The target was a DUF3277 domain-containing protein. The site on it combined a stretch of helix with neighbouring strands and loops, and the binder was a nanobody (VHH) of 120 residues.

Target sequence: MSNEVHEYDAMNVTTTVGGIVITGYSDGSLVECSQDNDNFTTKVSAQGDVGVANSNNPLGTIKIMLTQTSPSLSYLNQLANSKATVPIWVTSNNEMKEKIGGTKAKVTKPADAKFSNNIEDREFDLKVFDYTVVPG

Starting nanobody: QVQLVESGGGMVQPGGSLRLSCAASGFISDDDVMSWVRRAPGKGPEWVSVIFVKGGSTSYADSVEGRFTISRDNAKNTLYLQMNSLKPEDTALYYCARTTDYPSGPITYWGQGTQVTVSS

Computed backbone of the complex, before any changes:
């Protein structure tokens, strides 16, 4: 039985929106990817019977956390304002390759803005209408 | 060093056609992604189209789908945008963008843009 060392570097994770690389991420969290709903639901009847219904809802959410100094801020705000539908892909080029995203996504709104004497975060939520996790 | 030079812009009447070109320096890798983005007066950058070099898949903004066609010629390292049925709303500075996949992470490079003006 061999022992293996596997490496992960967050700098090898890249997000493209409309084919454009997004840069200027917050230092605590870069990108979060999630499917909005489970692939099935269950119900338990009053008599203890279990029903299962499969879901065909492919909606997902990708959150991008930037600093207010990010050069990508204007681009994402304009996508929100124009209500553009764009592809989004989050790709990990680490030892374990991952690709998550979809061909049709929208930035749900311009980032909320806080102005202080500190550099503040700007969060963008993208709703992905064909959320896809490509198996590694 | 990556350089992108757009050309083919100009003035055209509504309903007309133009073909934009974007000459890229260096070799275009299969891992590259190429895009068109436009900026109309008083507006921020508006995504127009993307082509993924590997597989050749394309996508378009709703406002241009059916009228614009993105394509490429790898032998000439050139990206194209064929614009048909042009409307006054298409008036903008059109930028070519190339996203390359380096071992240190991908980088998006921009050209200087070519002006398209659609008016009577």
């Amino acid at each position: 039985m061999s022992n293996e060392v596997h490496e992960y570097d967050a700098m090898n994770v890249t997000t493209t929106v409309g084919g454009i690389v997004i840069t200027g991420y917050s230092d605590g969290s870069l990108v979060e990817c999630s499917q909005d709903n489970d692939n099935f639901t269950t119900k338990v009847s009053a008599q203890g019977d279990v029903g299962v219904a499969n879901s065909n809802n492919p909606l997902g959410t990708i959150k991008i956390m930037l600093t207010q100094t990010s050069p990508s801020l204007s681009y994402l705000n304009q996508l929100a304002n124009s209500k553009a539908t764009v592809p989004i892909w989050v790709t990990s080029n680490n030892e374990m390759k991952e690709k998550i995203g979809g061909t049709k996504a929208k930035v749900t709104k311009p980032a909320d803005a806080k102005f202080s004497n500190n550099i503040e975060d700007r969060e963008f939520d993208l709703k992905v209408f064909d959320y896809t996790v490509v198996p590694g | 060093q990556v350089q992108l030079v757009e050309s083919g812009g100009g003035m055209v009447q509504p309903g007309g056609s133009l073909r934009l070109s974007c000459a890229a320096s260096g070799f275009i890798s299969d891992d590259d992604v190429m895009s068109w983005v436009r900026r109309a007066p008083g507006k921020g950058p508006e995504w127009v189209s993307v082509i993924f070099v590997k597989g050749g898949s394309t996508s378009y903004a709703d406002s241009v789908e059916g009228r614009f066609t993105i394509s490429r010629d790898n032998a000439k390292n050139t990206l194209y945008l064929q614009m048909n049925s042009l409307k006054p709303e298409d008036t903008a500075l059109y930028y070519c963008a190339r996203t390359t996949d380096y071992p240190s992470g991908p980088i998006t490079y921009w050209g200087q843009g070519t002006q398209v003006t659609v008016s009577s």

On the target, the site took in a loop of Gly18, Gly19, Ile20 and Val21, the helix carrying Ser74 and Tyr75, and a patch around Val86, Pro87 and Trp89. Numbering is sequential along each chain and follows no antibody scheme. However believable they look, the structures and binding effects described here were all computed, and none was measured.

## Design 1: I107T

Ile107, in the binder's CDR3, only grazed the target's Val21. With threonine there, predicted affinity was far lower than for the starting nanobody, which remained the best design so far. The variant could not be placed reliably on the target, and so faint an original contact does not explain so large a loss.

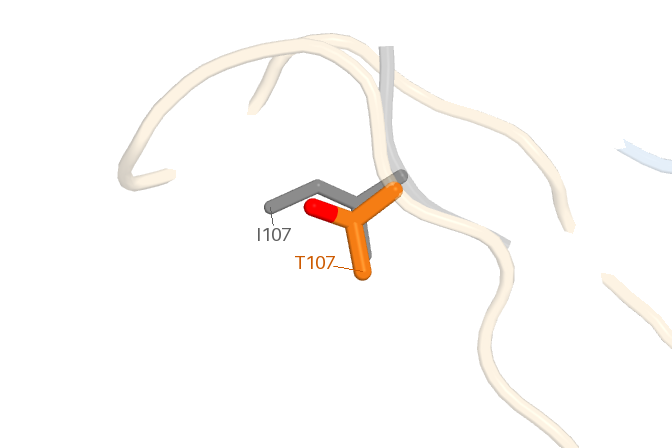
I107T laid onto the earlier design's pose, with the old side chain gray and the new one orange; target residues, blue in close-ups, are too distant to appear here. These views use one predicted model apiece and draw its polar contacts as dashes; the discussion ignores those that don't recur across predictions.

## Design 2: S59Y

Ser59 in CDR2 lay just within reach of the target's Pro87. The tyrosine variant was inferior by the score and was set aside. It had no dependable binding pose, perhaps because a large, rigid ring was hard to fit at this edge of the interface.

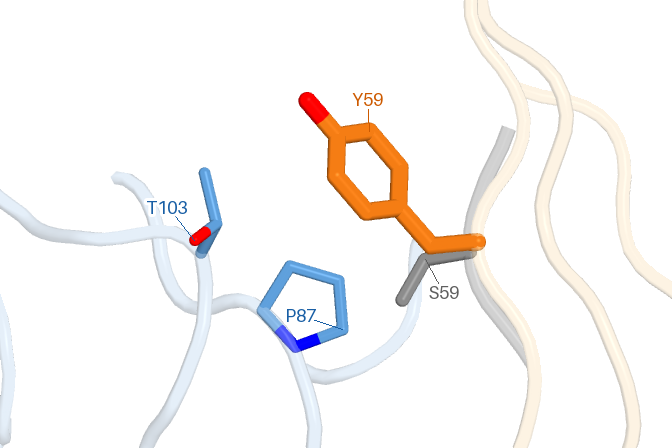
S59Y overlaid on the earlier pose, with the target's Pro87 and Thr103.

## Design 3: T108V

Thr108 in CDR3 rested against the target's Val21 and hydrogen-bonded to its backbone. Valine made predicted affinity much lower, so threonine stayed. No convincing complex emerged. Valine has nearly the shape of threonine, with a methyl in place of the hydroxyl, which suggests that the hydroxyl was what mattered.

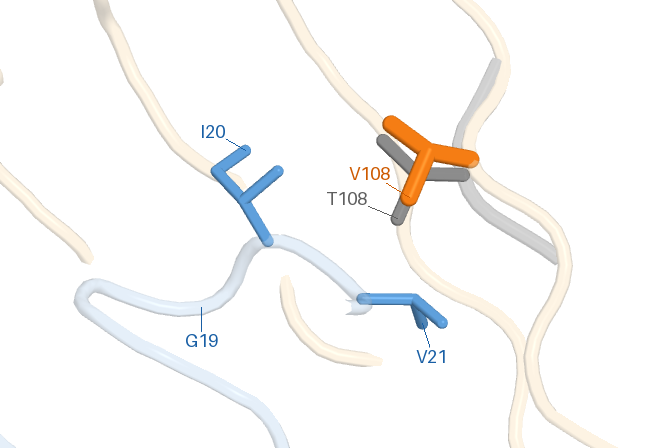
T108V placed on the earlier pose beside target residues Gly19, Ile20 and Val21.

## Design 4: G55D

Gly55 in CDR2 had no lasting contact with the target. The aspartate variant was superior by the score and became the best design so far. Asp55 made no steady contact either, so the contacts leave the gain unexplained. Replacing a glycine can restrict a loop's flexibility, but that is only a possibility here.

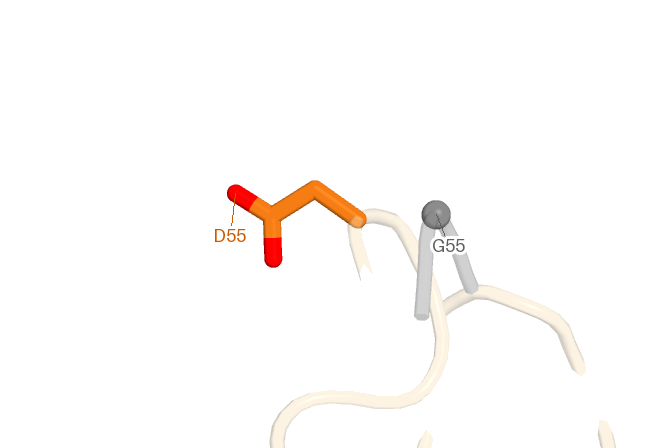
G55D, with no target residue near enough to be drawn.

## Design 5: S35H

Ser35 in CDR1 formed a hydrogen bond to the backbone of the target's Gly18. Histidine at this position was far inferior by the score to the G55D design and was dropped. Its placement on the target was uncertain. Histidine can form hydrogen bonds too, but its ring probably needed more room than the target loop allowed.

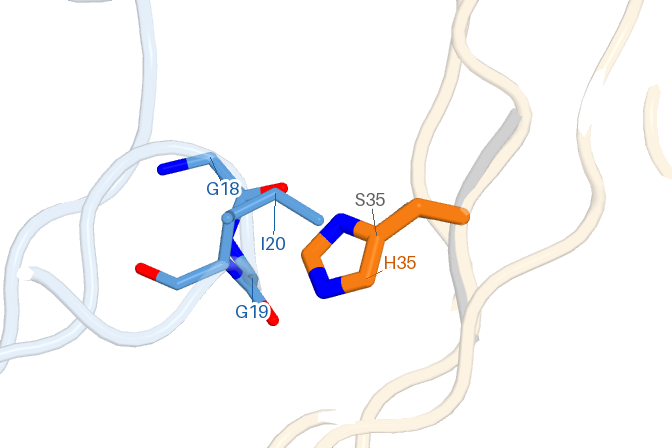
S35H superimposed on the earlier pose, with the target's Gly18, Gly19 and Ile20.

## Design 6: T108I

Isoleucine replaced the binder's Thr108, which had both touched the target's Val21 and bonded to its main chain. Predicted affinity came out far lower, and the G55D design stood. No pose could be trusted. As with valine, extra hydrocarbon apparently could not make up for a missing hydroxyl.

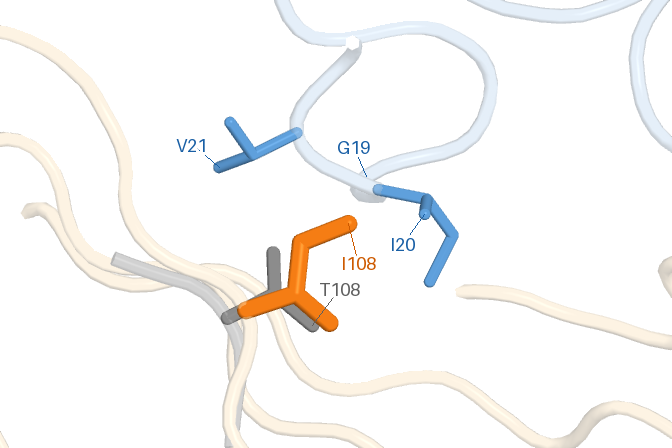
T108I laid onto the earlier pose, next to the target's Gly19, Ile20 and Val21.

## Design 7: F52Y

In the G55D design, Phe52 of CDR2 lay against the target's Pro87 and Trp89. Tyrosine gave higher predicted affinity, making G55D/F52Y the best design so far. Tyr52 kept the contact with Trp89, while Pro87 was now met by the binder's Ser59 instead. The added hydroxyl showed no hydrogen bond to the target, so the benefit may have come from a small adjustment in how CDR2 sat on this patch.

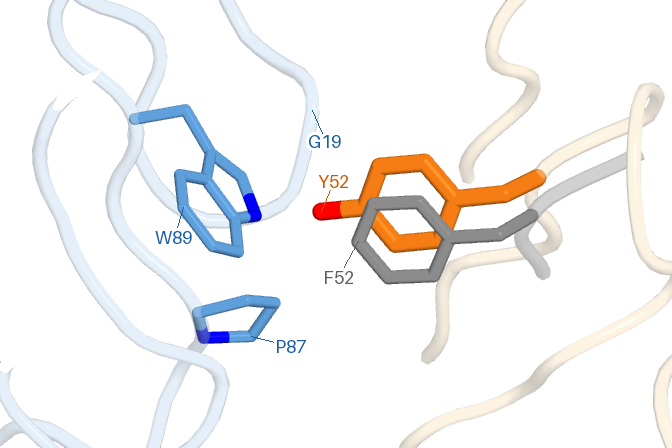
F52Y with target residues Gly19, Pro87 and Trp89.

## Design 8: Y102F

Tyr102 belonged to CDR3 but did not engage the target consistently. Predicted affinity was essentially unchanged with phenylalanine, and the replacement was not kept. Phe102 found no steady partner either, which fits a hydroxyl that had little to do at the interface.

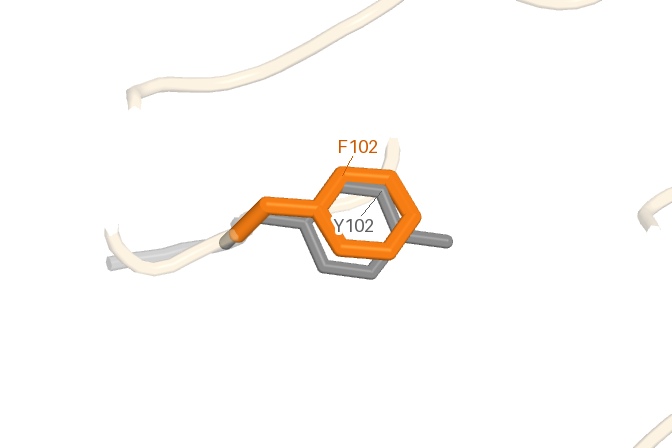
Y102F, with no target residue within drawing distance.

## Design 9: P103S

Next along CDR3, Pro103 also lacked a stable contact with the target. By the score, serine was about level with it, so G55D/F52Y remained the best design so far. Ser103 picked up no contact, and the backbone restraint of proline seemed dispensable here.

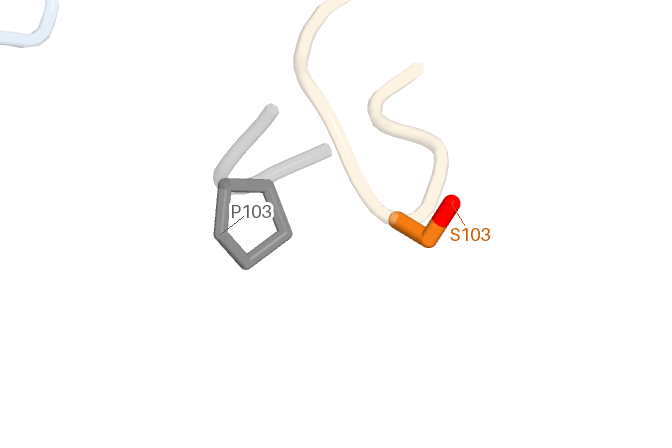
P103S with the old binder laid onto the new pose and no target residue close enough to show.

## Design 10: T108I

Isoleucine was now tried in G55D/F52Y, where the binder's Thr108 leaned on the target's Ile20 and Val21 and hydrogen-bonded to the Val21 backbone. The design was far inferior by the score and was discarded. The nanobody shifted, bringing Ile108 against Tyr75 on the target helix. In the binder's framework, Pro45 lost the target's Ser74 and Tyr75, and Trp47 gave up its hydrogen bond to target Gly18 while gaining contacts with target Leu79 and Ala84. The new hydrophobic contacts appeared to be a poor exchange for hydrogen bonds to the loop.

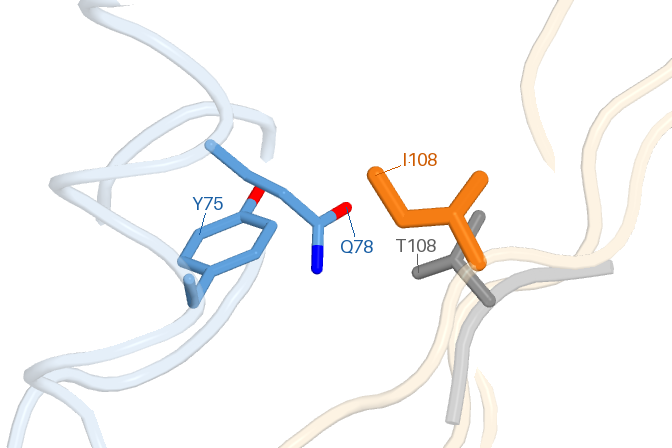
T108I with the old binder laid onto the new pose, showing the target's Tyr75 and Gln78.

## Design 11: Y52L

The binder's Tyr52, which sat against the target's Trp89, was replaced by leucine. Much lower predicted affinity followed, and tyrosine was retained. Leu52 had no steady hold on the target. The binder's Ser59 also came away from target Pro87, and its Pro45 from target Ser74. Since phenylalanine and tyrosine both reached Trp89, the position probably needed the length and flat face of an aromatic ring.

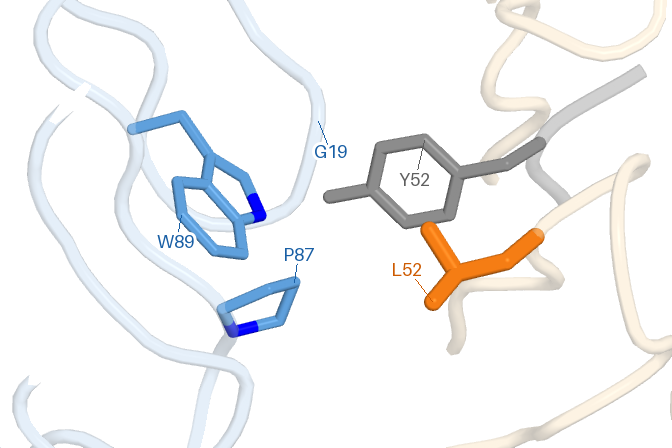
Y52L shown with the target's Gly19, Pro87 and Trp89.

## Design 12: T108E

Glutamate took the place of the binder's Thr108, beside the target's Ile20 and Val21. This design was far inferior by the score and went no further. The modelling settled on no clear pose. Glutamate is polar, but it is long, charged and normally unable to donate a hydrogen bond from its side chain, and any of these could have been a problem against this nonpolar stretch of loop.

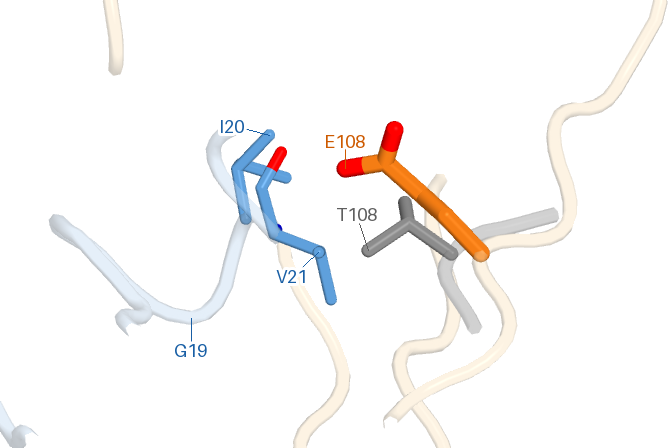
T108E overlaid on the earlier pose, with target residues Gly19, Ile20 and Val21.

## Design 13: S35R

The binder's Ser35, hydrogen-bonded to the backbone of target Gly18, was changed to arginine. Predicted affinity was far lower than for G55D/F52Y, which stayed in place. The nanobody adopted a different pose, in which Arg35 hydrogen-bonded to the target's Asn57 and lay against its Leu59. The long, charged side chain most likely could not be accommodated in the original arrangement.

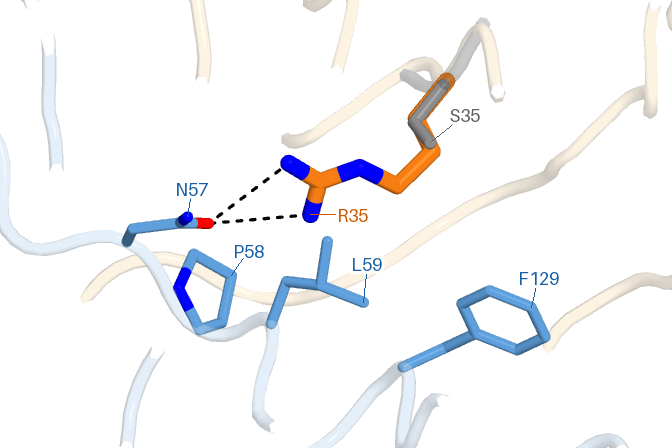
S35R with the old binder laid onto the new pose, among the target's Asn57, Pro58, Leu59 and Phe129.

## Design 14: T108D

Aspartate replaced Thr108 of CDR3, the neighbour of target Ile20 and hydrogen-bond partner of target Val21. By the score the result was greatly inferior, and it was not carried forward. No reliable complex was predicted. Aspartate is close to threonine in size, so length alone was unlikely to explain the glutamate result. Charge and the loss of the hydroxyl were common to both.

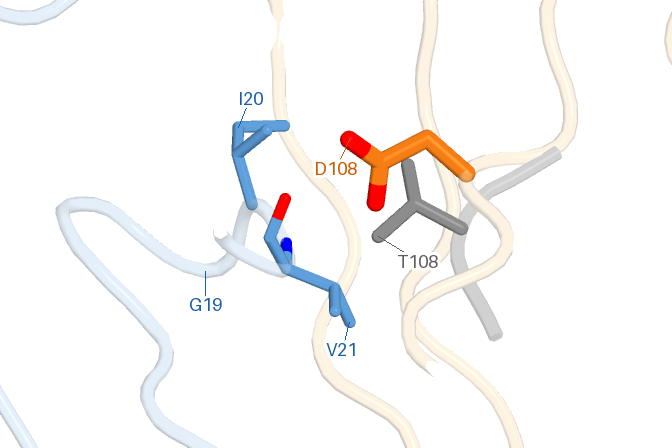
T108D set on the earlier pose alongside the target's Gly19, Ile20 and Val21.

## Design 15: I107T

In G55D/F52Y, the binder's Ile107 still only brushed the target's Val21. With threonine, predicted affinity was higher, and G55D/F52Y/I107T became the best design so far. Thr107 touched Val21 just as lightly, so the contacts do not account for the gain. The same replacement had been far inferior in the starting nanobody. Its effect may have depended on the CDR2 replacements, although neither can be singled out, or the earlier result may partly have reflected an uncertain pose.

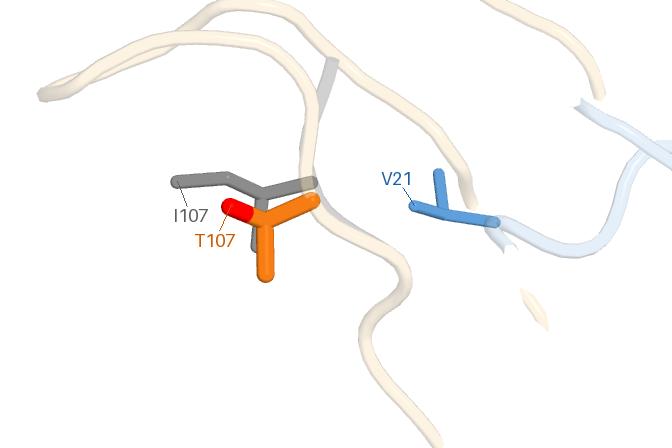
I107T beside the target's Val21.

## Design 16: S35D

Aspartate was placed at the binder's position 35, where serine bonded to the main chain of target Gly18. The design was far inferior by the score to G55D/F52Y/I107T, so serine was kept. Its binding pose was left in doubt. A carboxylate is costly to bury and would be repelled by backbone carbonyls, which may be why even this fairly small residue did not suit.

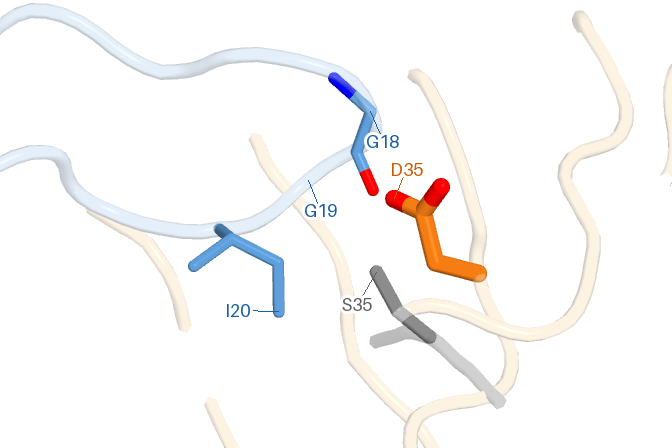
S35D with target residues Gly18, Gly19 and Ile20.

## Design 17: T108D

With Thr107 now next to it, the binder's Thr108 still contacted the target's Ile20 and Val21 and bonded to the Val21 backbone. Aspartate again gave much lower predicted affinity and was rejected. Once more there was no trustworthy pose, suggesting that the neighbouring replacement had not eased the need for threonine here.

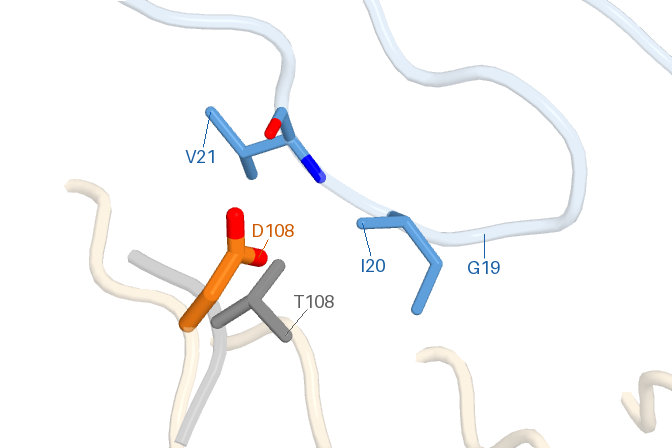
T108D superimposed on the earlier pose, showing the target's Gly19, Ile20 and Val21.

## Design 18: S59L

Ser59 of CDR2 by now rested on the target's Pro87. Leucine left predicted affinity about the same and was not adopted. Leu59 reached the target's Thr103 as well as Pro87, but the binder's Val50 lost its own contact with Pro87. The gain and the loss may simply have cancelled.

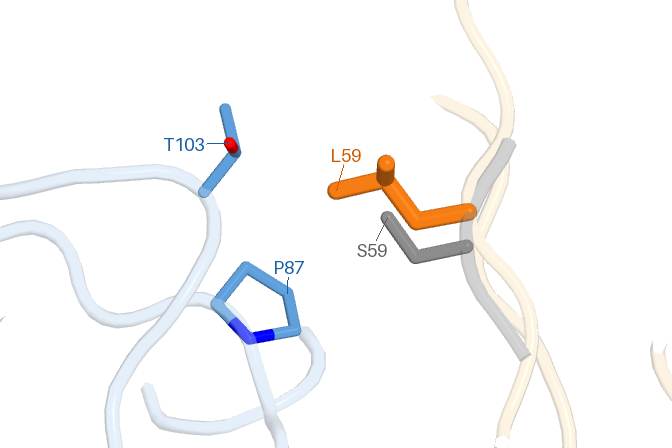
S59L with the target's Pro87 and Thr103.

## The final design and what the predictions favor

The best design overall was design 15, G55D/F52Y/I107T. It was far superior to the starting nanobody by the score, and its interface was predicted with confidence.

Final sequence: QVQLVESGGGMVQPGGSLRLSCAASGFISDDDVMSWVRRAPGKGPEWVSVIYVKDGSTSYADSVEGRFTISRDNAKNTLYLQMNSLKPEDTALYYCARTTDYPSGPTTYWGQGTQVTVSS

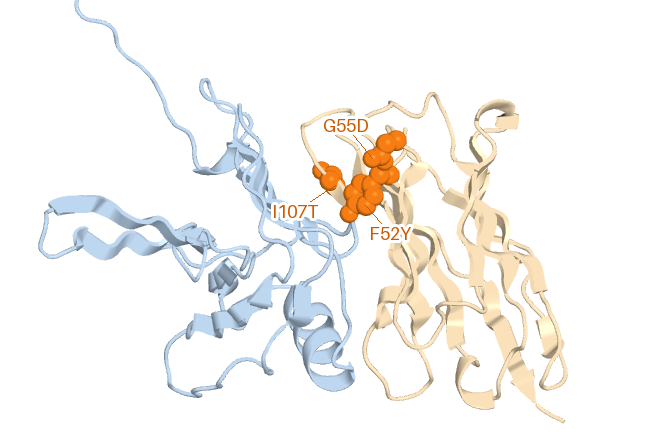
The whole final complex, with the target pale blue, the binder pale orange and the side chains of G55D/F52Y/I107T as orange spheres.

The predictions favored a binder that hydrogen-bonded to the backbone of the target loop from Gly18 to Val21. The binder's Ser35 and Trp47 bonded to Gly18, its Thr99 to Gly19 and its Thr108 to Val21. Framework residues supplied much of the surrounding nonpolar contact: Val37 and Trp110 met the target's Ile20, Pro45 met its Ser74 and Tyr75, and Trp47 spanned its Tyr75, Val86 and Pro87. From CDR2, Val50, Tyr52 and Ser59 gathered around target Pro87, with Tyr52 also covering Trp89, while Pro106 of CDR3 touched target Thr14.

On the binder, the preferred side chains were small, neutral and hydroxyl-bearing at positions 35 (serine) and 108 (threonine), and aromatic at 52, with tyrosine ahead of phenylalanine. Asp55 and Thr107 helped without a clear contact to explain it, the latter only in the G55D/F52Y background. Position 59 accepted serine or leucine, and the replacements at 102 and 103 made little difference. For predicted affinity, the things to avoid were bulk or charge at 35, hydrophobic or acidic residues at 108, leucine in place of the ring at 52 and, at least in the starting nanobody, tyrosine at 59.